The target was the mitochondrial Cx9C motif-containing protein 4 from Agaricomycetes fungi, or possibly one domain of it. Its binding site was largely helical, with adjoining loops, and the binder was a nanobody.

Target sequence: MPSKPACQAEACDLQSCLNKHAYQPEKCDTVLRQLYECCDKFHTETSGSGESSACPQHSVVQRWLRNHPKGGA

Starting nanobody: QVQLVESGGGLVQAGDSLRLSCAASGLILSDYIMGWFRQAPGREREFVASILWAIGLTYGTDSVKGRFAISRDNAKNTMYLQMNSLKPEDTAVYYCAAVLVLSGYGSETYWGQGTQVTVSS

Predicted starting complex, target first:
């Protein structure tokens, strides 16, 4: 089977979570982080040259992760 | 100041088409997911469609898939909902919403005041 777009499942989970919670993003932090972590891995593996319809630009992903470190670990 | 202003609603017959617009001001939309919700009398507000503005990723609920299409116009800072093959069960007040998720800063959510869509048989 052809591979699916990178991080599509994570993007779908985020949109589904936001839709379920009527756009209350604080209830979706876990799935939002999962998308950004997936997209960071994708951009790193493609050396910043790849694009996925499921991912923000690499600079946006890196900014978010810098500002939302995992709980001290 | 932030404003979301919906327009394009109206009274139509089953099978007709309408295009809703949501004009945004005071927002840098590249940091947002924008979407459409609807609420019929006596029903809970329900999700219709969304777009991740920076990259154009769209998602729509199953009941409207194939009939409704969400799109954007960056130059006009405007989101659209093209509604085709309208049915009486699509009758509702349609709201646009914007949720800040992609900025690296805190999150906020904004709602418009709504536009009525009425589909008669």
């Amino acid at each position: 089977m052809p591979s699916k777009p990178a991080c599509q499942a994570e993007a779908c989970d985020l949109q589904s979570c936001l839709n379920k919670h009527a756009y209350q993003p604080e209830k979706c932090d876990t799935v939002l982080r999962q998308l950004y972590e997936c997209c960071d891995k994708f951009h790193t593996e493609t050396s910043g040259s790849g694009e996925s319809s499921a991912c923000p630009q690499h600079s946006v992903v890196q900014r978010w992760l810098r500002n939302h470190p995992k709980g001290g670990a | 100041q932030v404003q979301l202003v919906e327009s394009g609603g109206g009274l139509v017959q089953a099978g007709d088409s309408l295009r809703l617009s949501c004009a945004a001001s005071g927002l840098i939309l590249s940091d947002y997911i924008m979407g459409w919700f609807r609420q019929a009398p006596g029903r809970e507000r329900e999700f219709v469609a969304s777009i991740l503005w920076a990259i154009g990723l769209t998602y729509g609920t199953d009941s409207v898939k194939g009939r409704f299409a969400i799109s954007r116009d960056n130059a006009k800072n405007t989101m659209y909902l093209q509604m085709n093959s309208l049915k009486p069960e699509d009758t509702a007040v349609y709201y646009c919403a914007a949720v800040l998720v992609l900025s690296g800063y805190g999150s906020e959510t904004y709602w418009g005041q709504g536009t009525q869509v009425t589909v008669s048989s």

All structures and outcomes here were model predictions, untested by experiment. Numbering is sequential along each chain rather than by an antibody scheme, and every replacement was in the nanobody.

At the start, framework residues Phe37 and Phe47 lay against the target's Ala22, Tyr23 and Asn19. CDR2 reached target Gln15, Ser53 and Ala54, while CDR3 spanned the surface from Tyr23 to Arg63.

The first mutant, I55R, changed a CDR2 isoleucine resting on target Ser53 and Ala54. It was predicted to improve binding and became the running best. The arginine kept only the Ser53 contact, while binder Val101 picked up target Leu32, so the benefit may have been indirect.

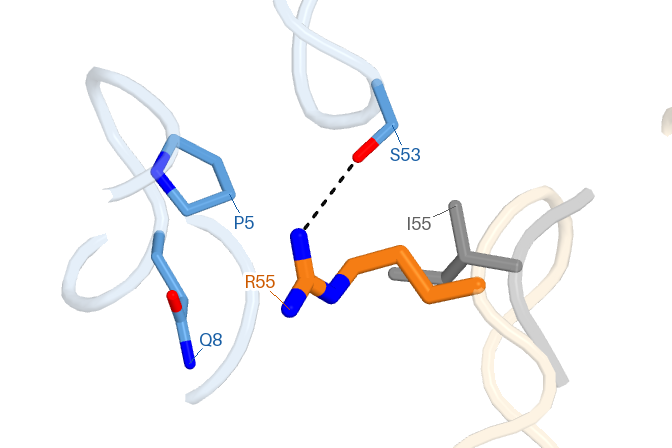
I55R near target Pro5, Gln8 and Ser53, with the old binder laid onto the new pose, the old side chain gray, the new one orange and target residues blue. Throughout, dashed lines are the polar contacts of just the one model drawn; a bond that most other predictions lack is treated as absent in the text.

G35R replaced a CDR1 glycine whose backbone hydrogen-bonded to target Tyr23. Predicted binding was far weaker, and no reliable complex emerged. So close an approach probably left no room for arginine.

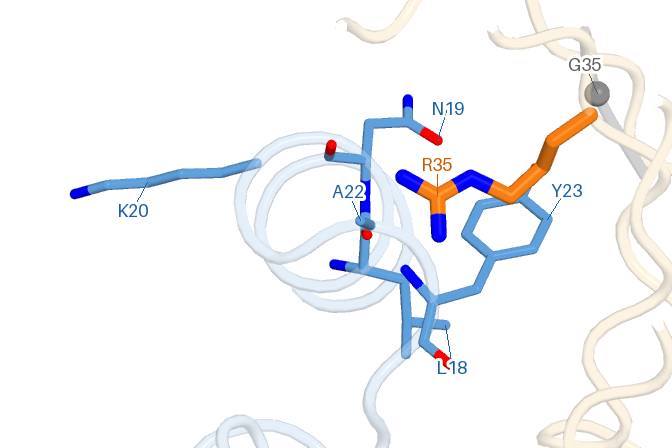
G35R overlaid on the earlier pose, near target Leu18, Asn19 and Tyr23.

A97F enlarged a CDR3 alanine that also lay against target Tyr23. The predicted effect was strongly negative, and the nanobody could not be placed with confidence. The added ring likely competed with the tyrosine for space.

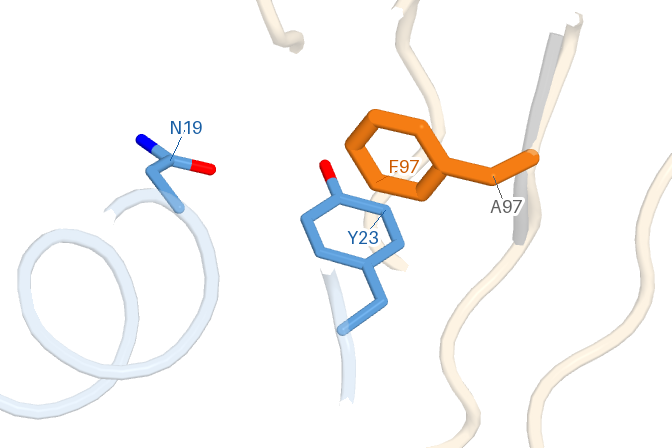
A97F overlaid on the earlier pose, beside target Asn19 and Tyr23.

In M34E/S50R/S107D, the methionine backbone had bonded to target Tyr23, Ser50 to target Gln15, and Ser107 had touched target Pro25. The set was predicted to impair binding, and its placement was uncertain. Burying new charges could have been costly, though no single replacement could be blamed.

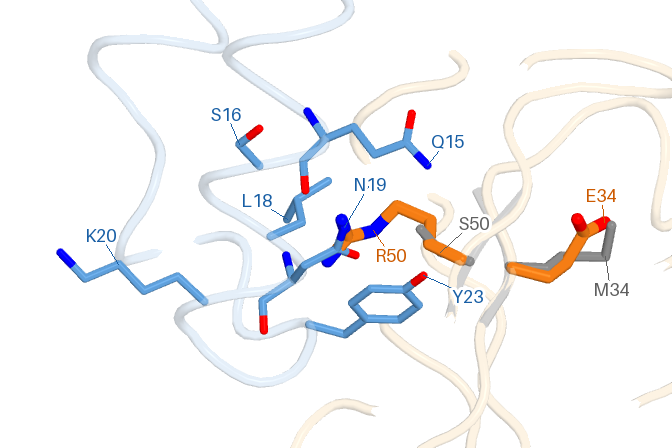
S50R and M34E overlaid on the earlier pose, near target Gln15, Asn19 and Tyr23.

G35Y/L102M/S107W altered the glycine beside target Tyr23, a leucine on target Tyr36 and Pro56, and the serine on target Pro25. Predicted binding was weaker, with no dependable pose. Crowding at position 35 would fit the arginine result, but the other replacements may have contributed.

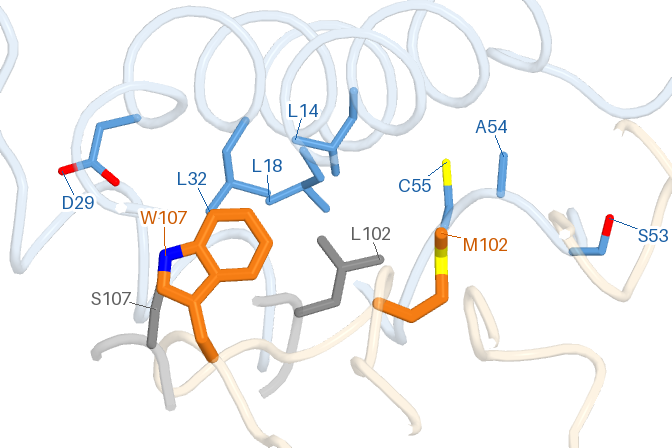
L102M and S107W near target Leu18, Leu32 and Ala54.

Y59K exchanged a CDR2 tyrosine that, in the running best, only grazed target Asn19. The predicted effect was positive, and the mutant became the running best. The lysine packed against target Gln15, its flexible chain perhaps fitting this polar helix face better than a rigid ring.

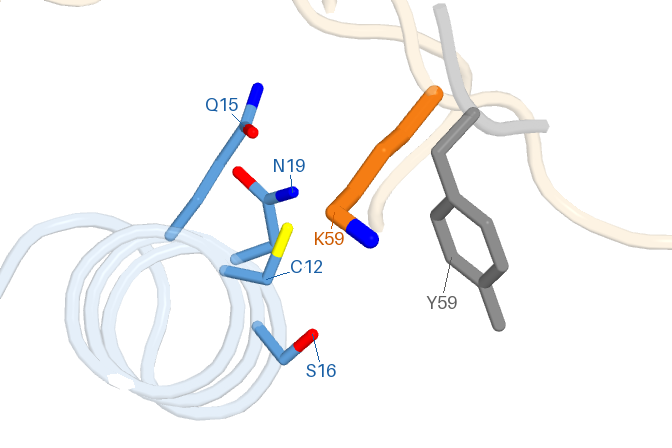
Y59K beside target Cys12, Gln15, Ser16 and Asn19.

G104A added a methyl group to a CDR3 glycine whose backbone bonded to target Tyr36. It was predicted to impair binding. The alanine reached target Val60 and Arg63, and binder Ser103 took over the Tyr36 bond, but binder Leu102 lost target Leu35. In this background, the rearrangement apparently cost more than it gained.

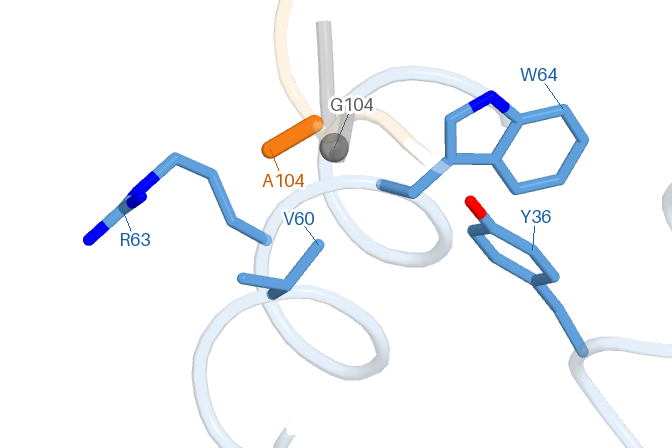
G104A among target Tyr36, Val60, Arg63 and Trp64.

L52F/R55I/S107T changed a leucine that brushed target Gln15, the arginine now hydrogen-bonded to target Ser53, and the serine on target Pro25. Predicted binding was far stronger, making this the running best. Phe52 packed on target Ala11 and Gln15, the restored Ile55 regained target Ala54, and Thr107 stayed on Pro25. Binder Ile33 gained target Leu14 and binder Leu57 gained Cys12 and a backbone bond to Gln15, although binder Val101 lost packing. Closer coverage of this helix plausibly helped, but the credit belonged to the set.

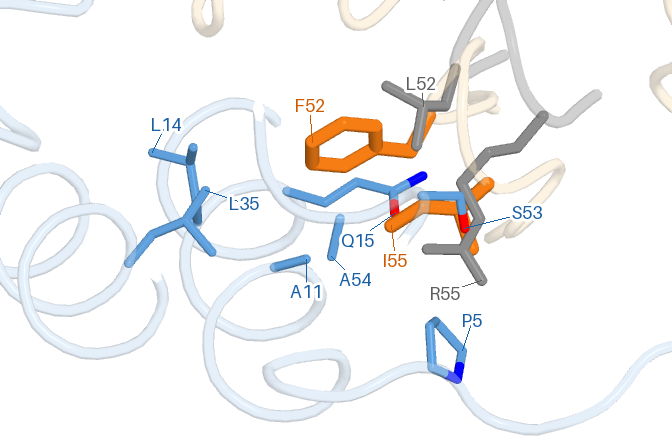
R55I and L52F near target Ala11, Gln15, Ser53 and Ala54.

Next came L57A/S103D/T109I. The leucine had covered target Cys12 and Gln15, the serine backbone had bonded to target Arg63, and the threonine had both packed on target Tyr23 and bonded to its backbone. The predicted effect was strongly negative. Ala57 and Asp103 kept their backbone bonds, but Ala57 lost its packing, Ile109 lacked the hydroxyl for the Tyr23 bond, and binder Tyr105 lost a bond to target Trp64. These losses likely outweighed a new contact between binder Lys59 and target Ser16.

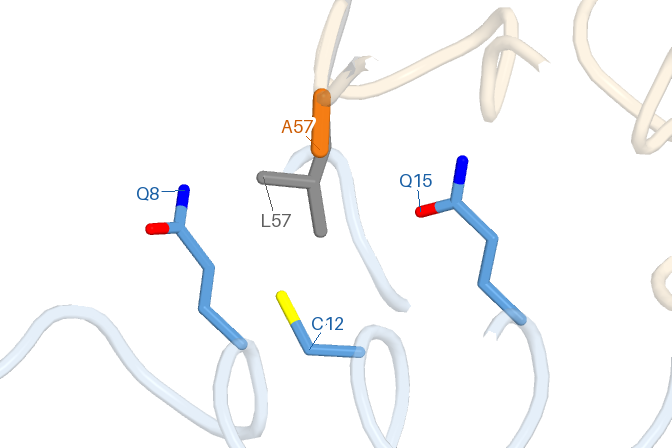
L57A near target Gln8, Cys12 and Gln15.

I28T replaced a CDR1 isoleucine with no consistent target contact. Predicted binding was essentially unchanged, and the running best stood. The threonine made no steady contact either, which probably explained the indifference.

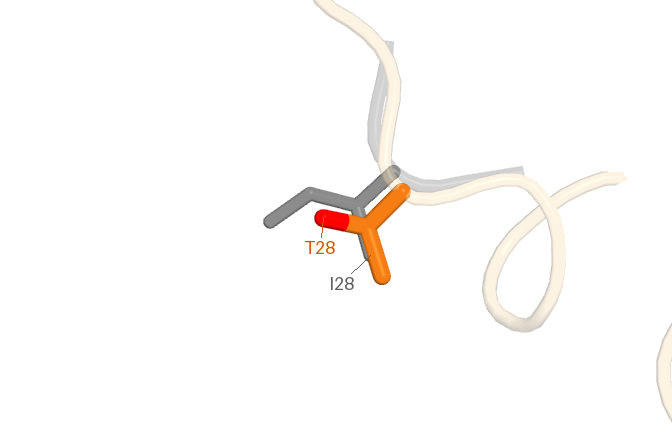
I28T, with no target residue near enough to draw.

S50F/F52Y/S103L changed the serine bonded to target Gln15 and Asn19, the phenylalanine on target Ala11 and Gln15, and the serine at target Arg63. It was predicted to impair binding severely, and no convincing complex formed. Trading a small hydrogen-bonding residue for a ring at position 50 was one plausible cause.

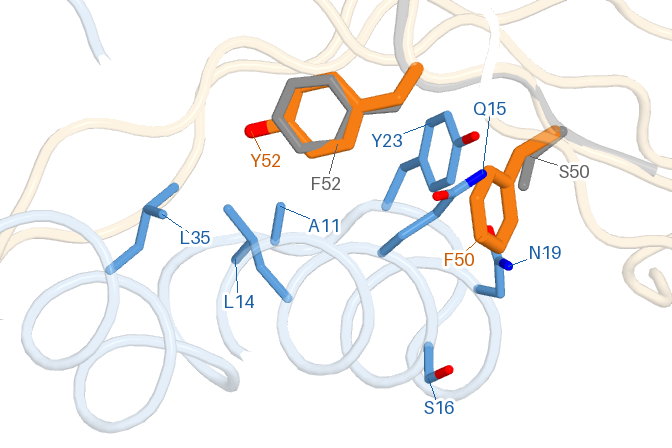
F52Y and S50F overlaid on the earlier pose, near target Ala11, Gln15 and Asn19.

F52H tested the ring on target Ala11 and Gln15 by itself. Predicted binding was weaker. Histidine only skimmed those residues and target Ser53, and binder Tyr105 lost its Trp64 bond, although binder Ala54 and Ile55 gained contacts. The smaller, more polar ring seemed to fill this spot less well.

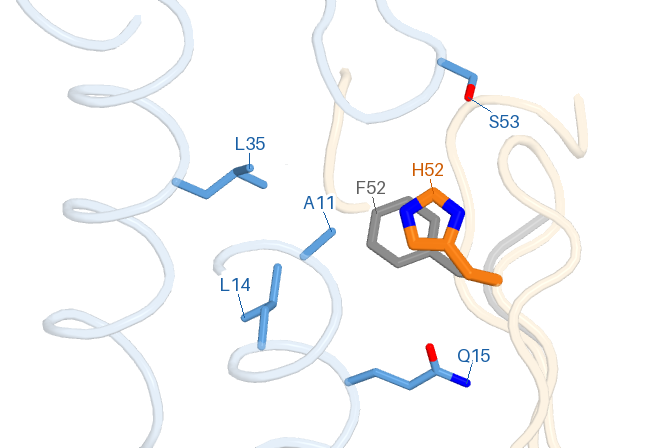
F52H near target Ala11, Gln15 and Ser53.

I51K replaced a CDR2 isoleucine in marginal contact with target Gln15. The predicted effect was large and negative. Lysine was equally marginal, and the bond from binder Tyr105 to target Trp64 disappeared. The contacts explained little, but this position usually faces the nanobody core, where a charge could unsettle the loop.

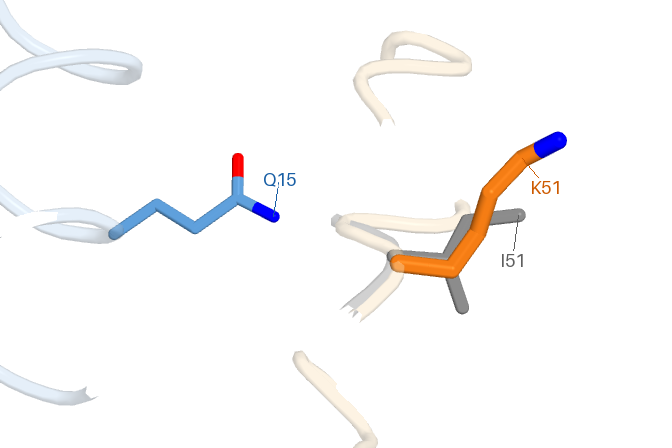
I51K beside target Gln15.

A54D/Y105W/T107G involved an alanine just reaching target Ser53, the tyrosine on target Arg63 and Trp64, and the threonine on target Pro25. Predicted binding was much weaker. Asp54 packed on Ser53 and Trp105 kept Arg63, but the Trp64 bond went, Gly107 scarcely reached Pro25, and binder Lys59 lost target Cys12. Thinner packing and a floppier CDR3 may both have mattered.

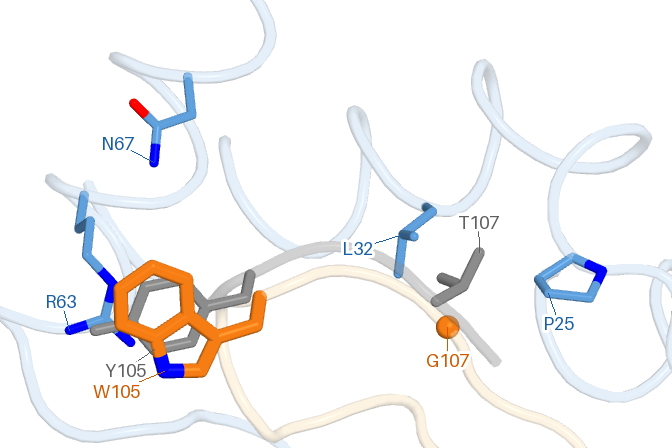
Y105W and T107G near target Pro25, Leu32 and Arg63.

A97Q/G104Y/Y105V changed the CDR3 residues touching target Tyr23, Tyr36, and Arg63 and Trp64, respectively. The trio was predicted to impair binding greatly and gave no trustworthy pose. Enlarging two small, closely apposed residues may have prevented the loop from seating.

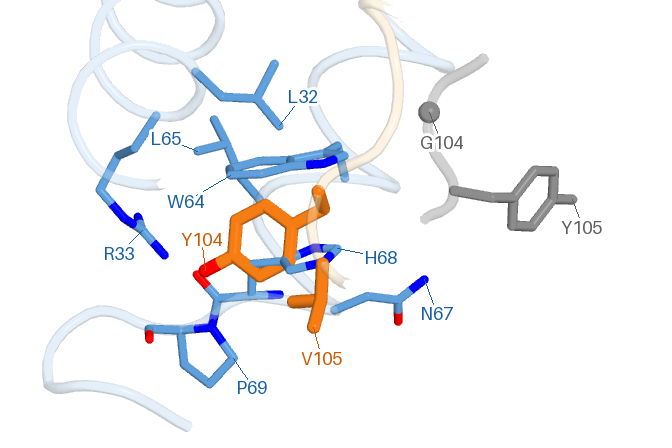
G104Y and Y105V overlaid on the earlier pose, near target Leu32, Trp64 and Asn67.

In S50W/K59I/V99T, the serine had bonded to target Gln15 and Asn19, the lysine had packed on target Cys12 and Gln15 and bonded to Ser16, and the valine had rested on target Leu18, Tyr23 and Pro25. The predicted effect was strongly negative. The nanobody adopted a different pose, with Trp50 at target Ala22, Ile59 on target Leu18 and Asn19, and Thr99 without a steady partner. Added bulk and altered polarity presumably made the original arrangement unfavorable.

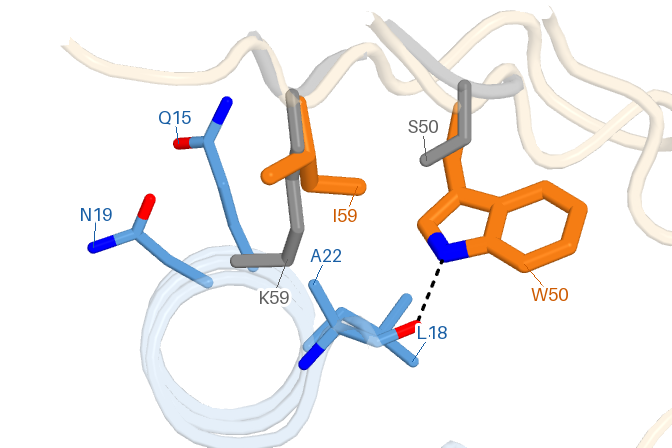
K59I and S50W near target Gln15, Leu18, Asn19 and Ala22, with the old binder laid onto the new pose.

I28T/A54S/G104A changed the isoleucine without a partner, the alanine near target Ser53, and the glycine bonded to target Tyr36. Predicted binding was stronger, and this became the running best. Thr28 still made no steady contact, while Ser54 packed on target Ser53 and bonded to its backbone. Ala104 packed on target Val60 and Arg63 and made a backbone bond to Asn67. Binder Ser103 switched its bond from Arg63 to Tyr36, and binder Tyr105 released Trp64. The new hydrogen bonds may have helped, but A54S was never tested alone, and G104A had been unfavorable in an earlier background.

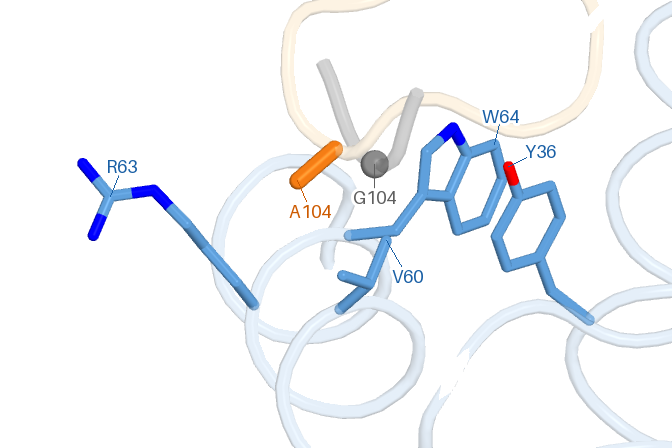
G104A near target Tyr36, Val60, Arg63 and Trp64.

I33V/S50R/F52N altered an isoleucine on target Leu14 and Gln15, the serine bonded to target Gln15 and Asn19, and the phenylalanine on target Ala11 and Gln15. Predicted binding was far weaker, with no settled placement. The set probably stripped packing from this helix while crowding it with arginine.

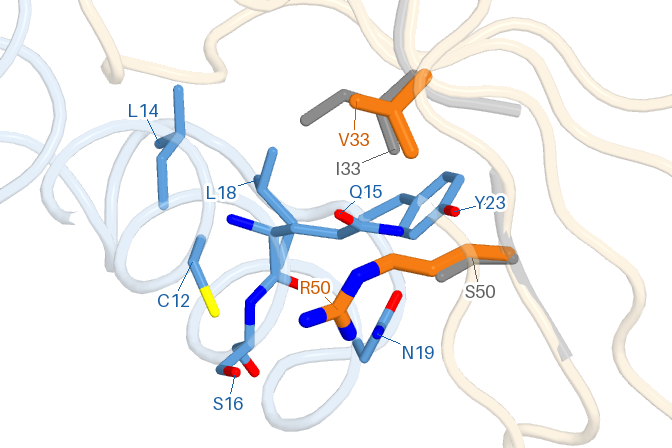
I33V and S50R overlaid on the earlier pose, near target Leu14, Gln15 and Asn19.

S50L changed only the serine bonded to target Gln15 and Asn19. It was predicted to impair binding severely, again without a credible complex. Leucine is larger and has no side-chain hydrogen bonds to offer. Together with the arginine, phenylalanine and tryptophan mutants, this suggested a tight, polar site.

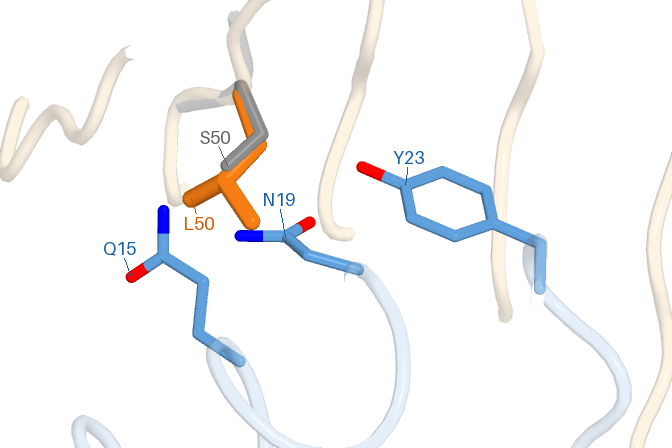
S50L overlaid on the earlier pose, near target Gln15, Asn19 and Tyr23.

The best design overall carried I28T/L52F/A54S/Y59K/G104A/S107T. Its interface was modelled with confidence, and its predicted binding was far stronger than that of the starting nanobody.

Final nanobody: QVQLVESGGGLVQAGDSLRLSCAASGLTLSDYIMGWFRQAPGREREFVASIFWSIGLTKGTDSVKGRFAISRDNAKNTMYLQMNSLKPEDTAVYYCAAVLVLSAYGTETYWGQGTQVTVSS

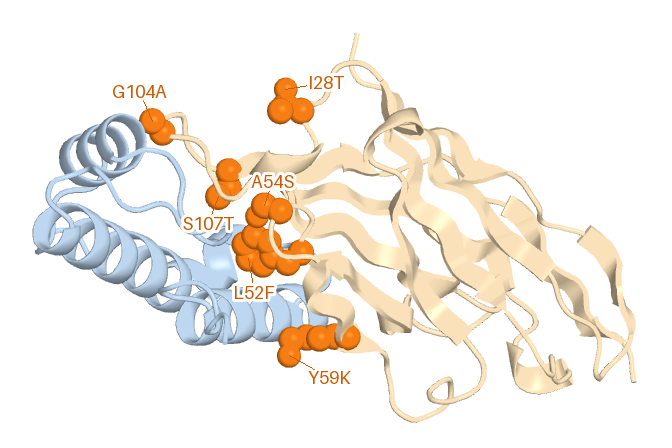
The final complex, with the target pale blue, the binder pale orange and side chains that differ from the start as orange spheres.

The predictions favored a close fit around two target features. Tyr23 was best met by small binder residues, Gly35 and Ala97, alongside Phe37, Val99 and the hydroxyl of Thr109. The helix bearing Gln15 and Asn19 favored a small hydrogen-bonding serine at binder position 50, phenylalanine over histidine at 52, and lysine over tyrosine at 59, with Ile33 and Leu57 supplying nonpolar packing. Toward target Tyr36 and Asn67, CDR3 relied on backbone hydrogen bonds, and Ala104 was favored only in combination with other replacements. The predictions argued against bulk at binder positions 35, 50 and 97, and against lysine at 51.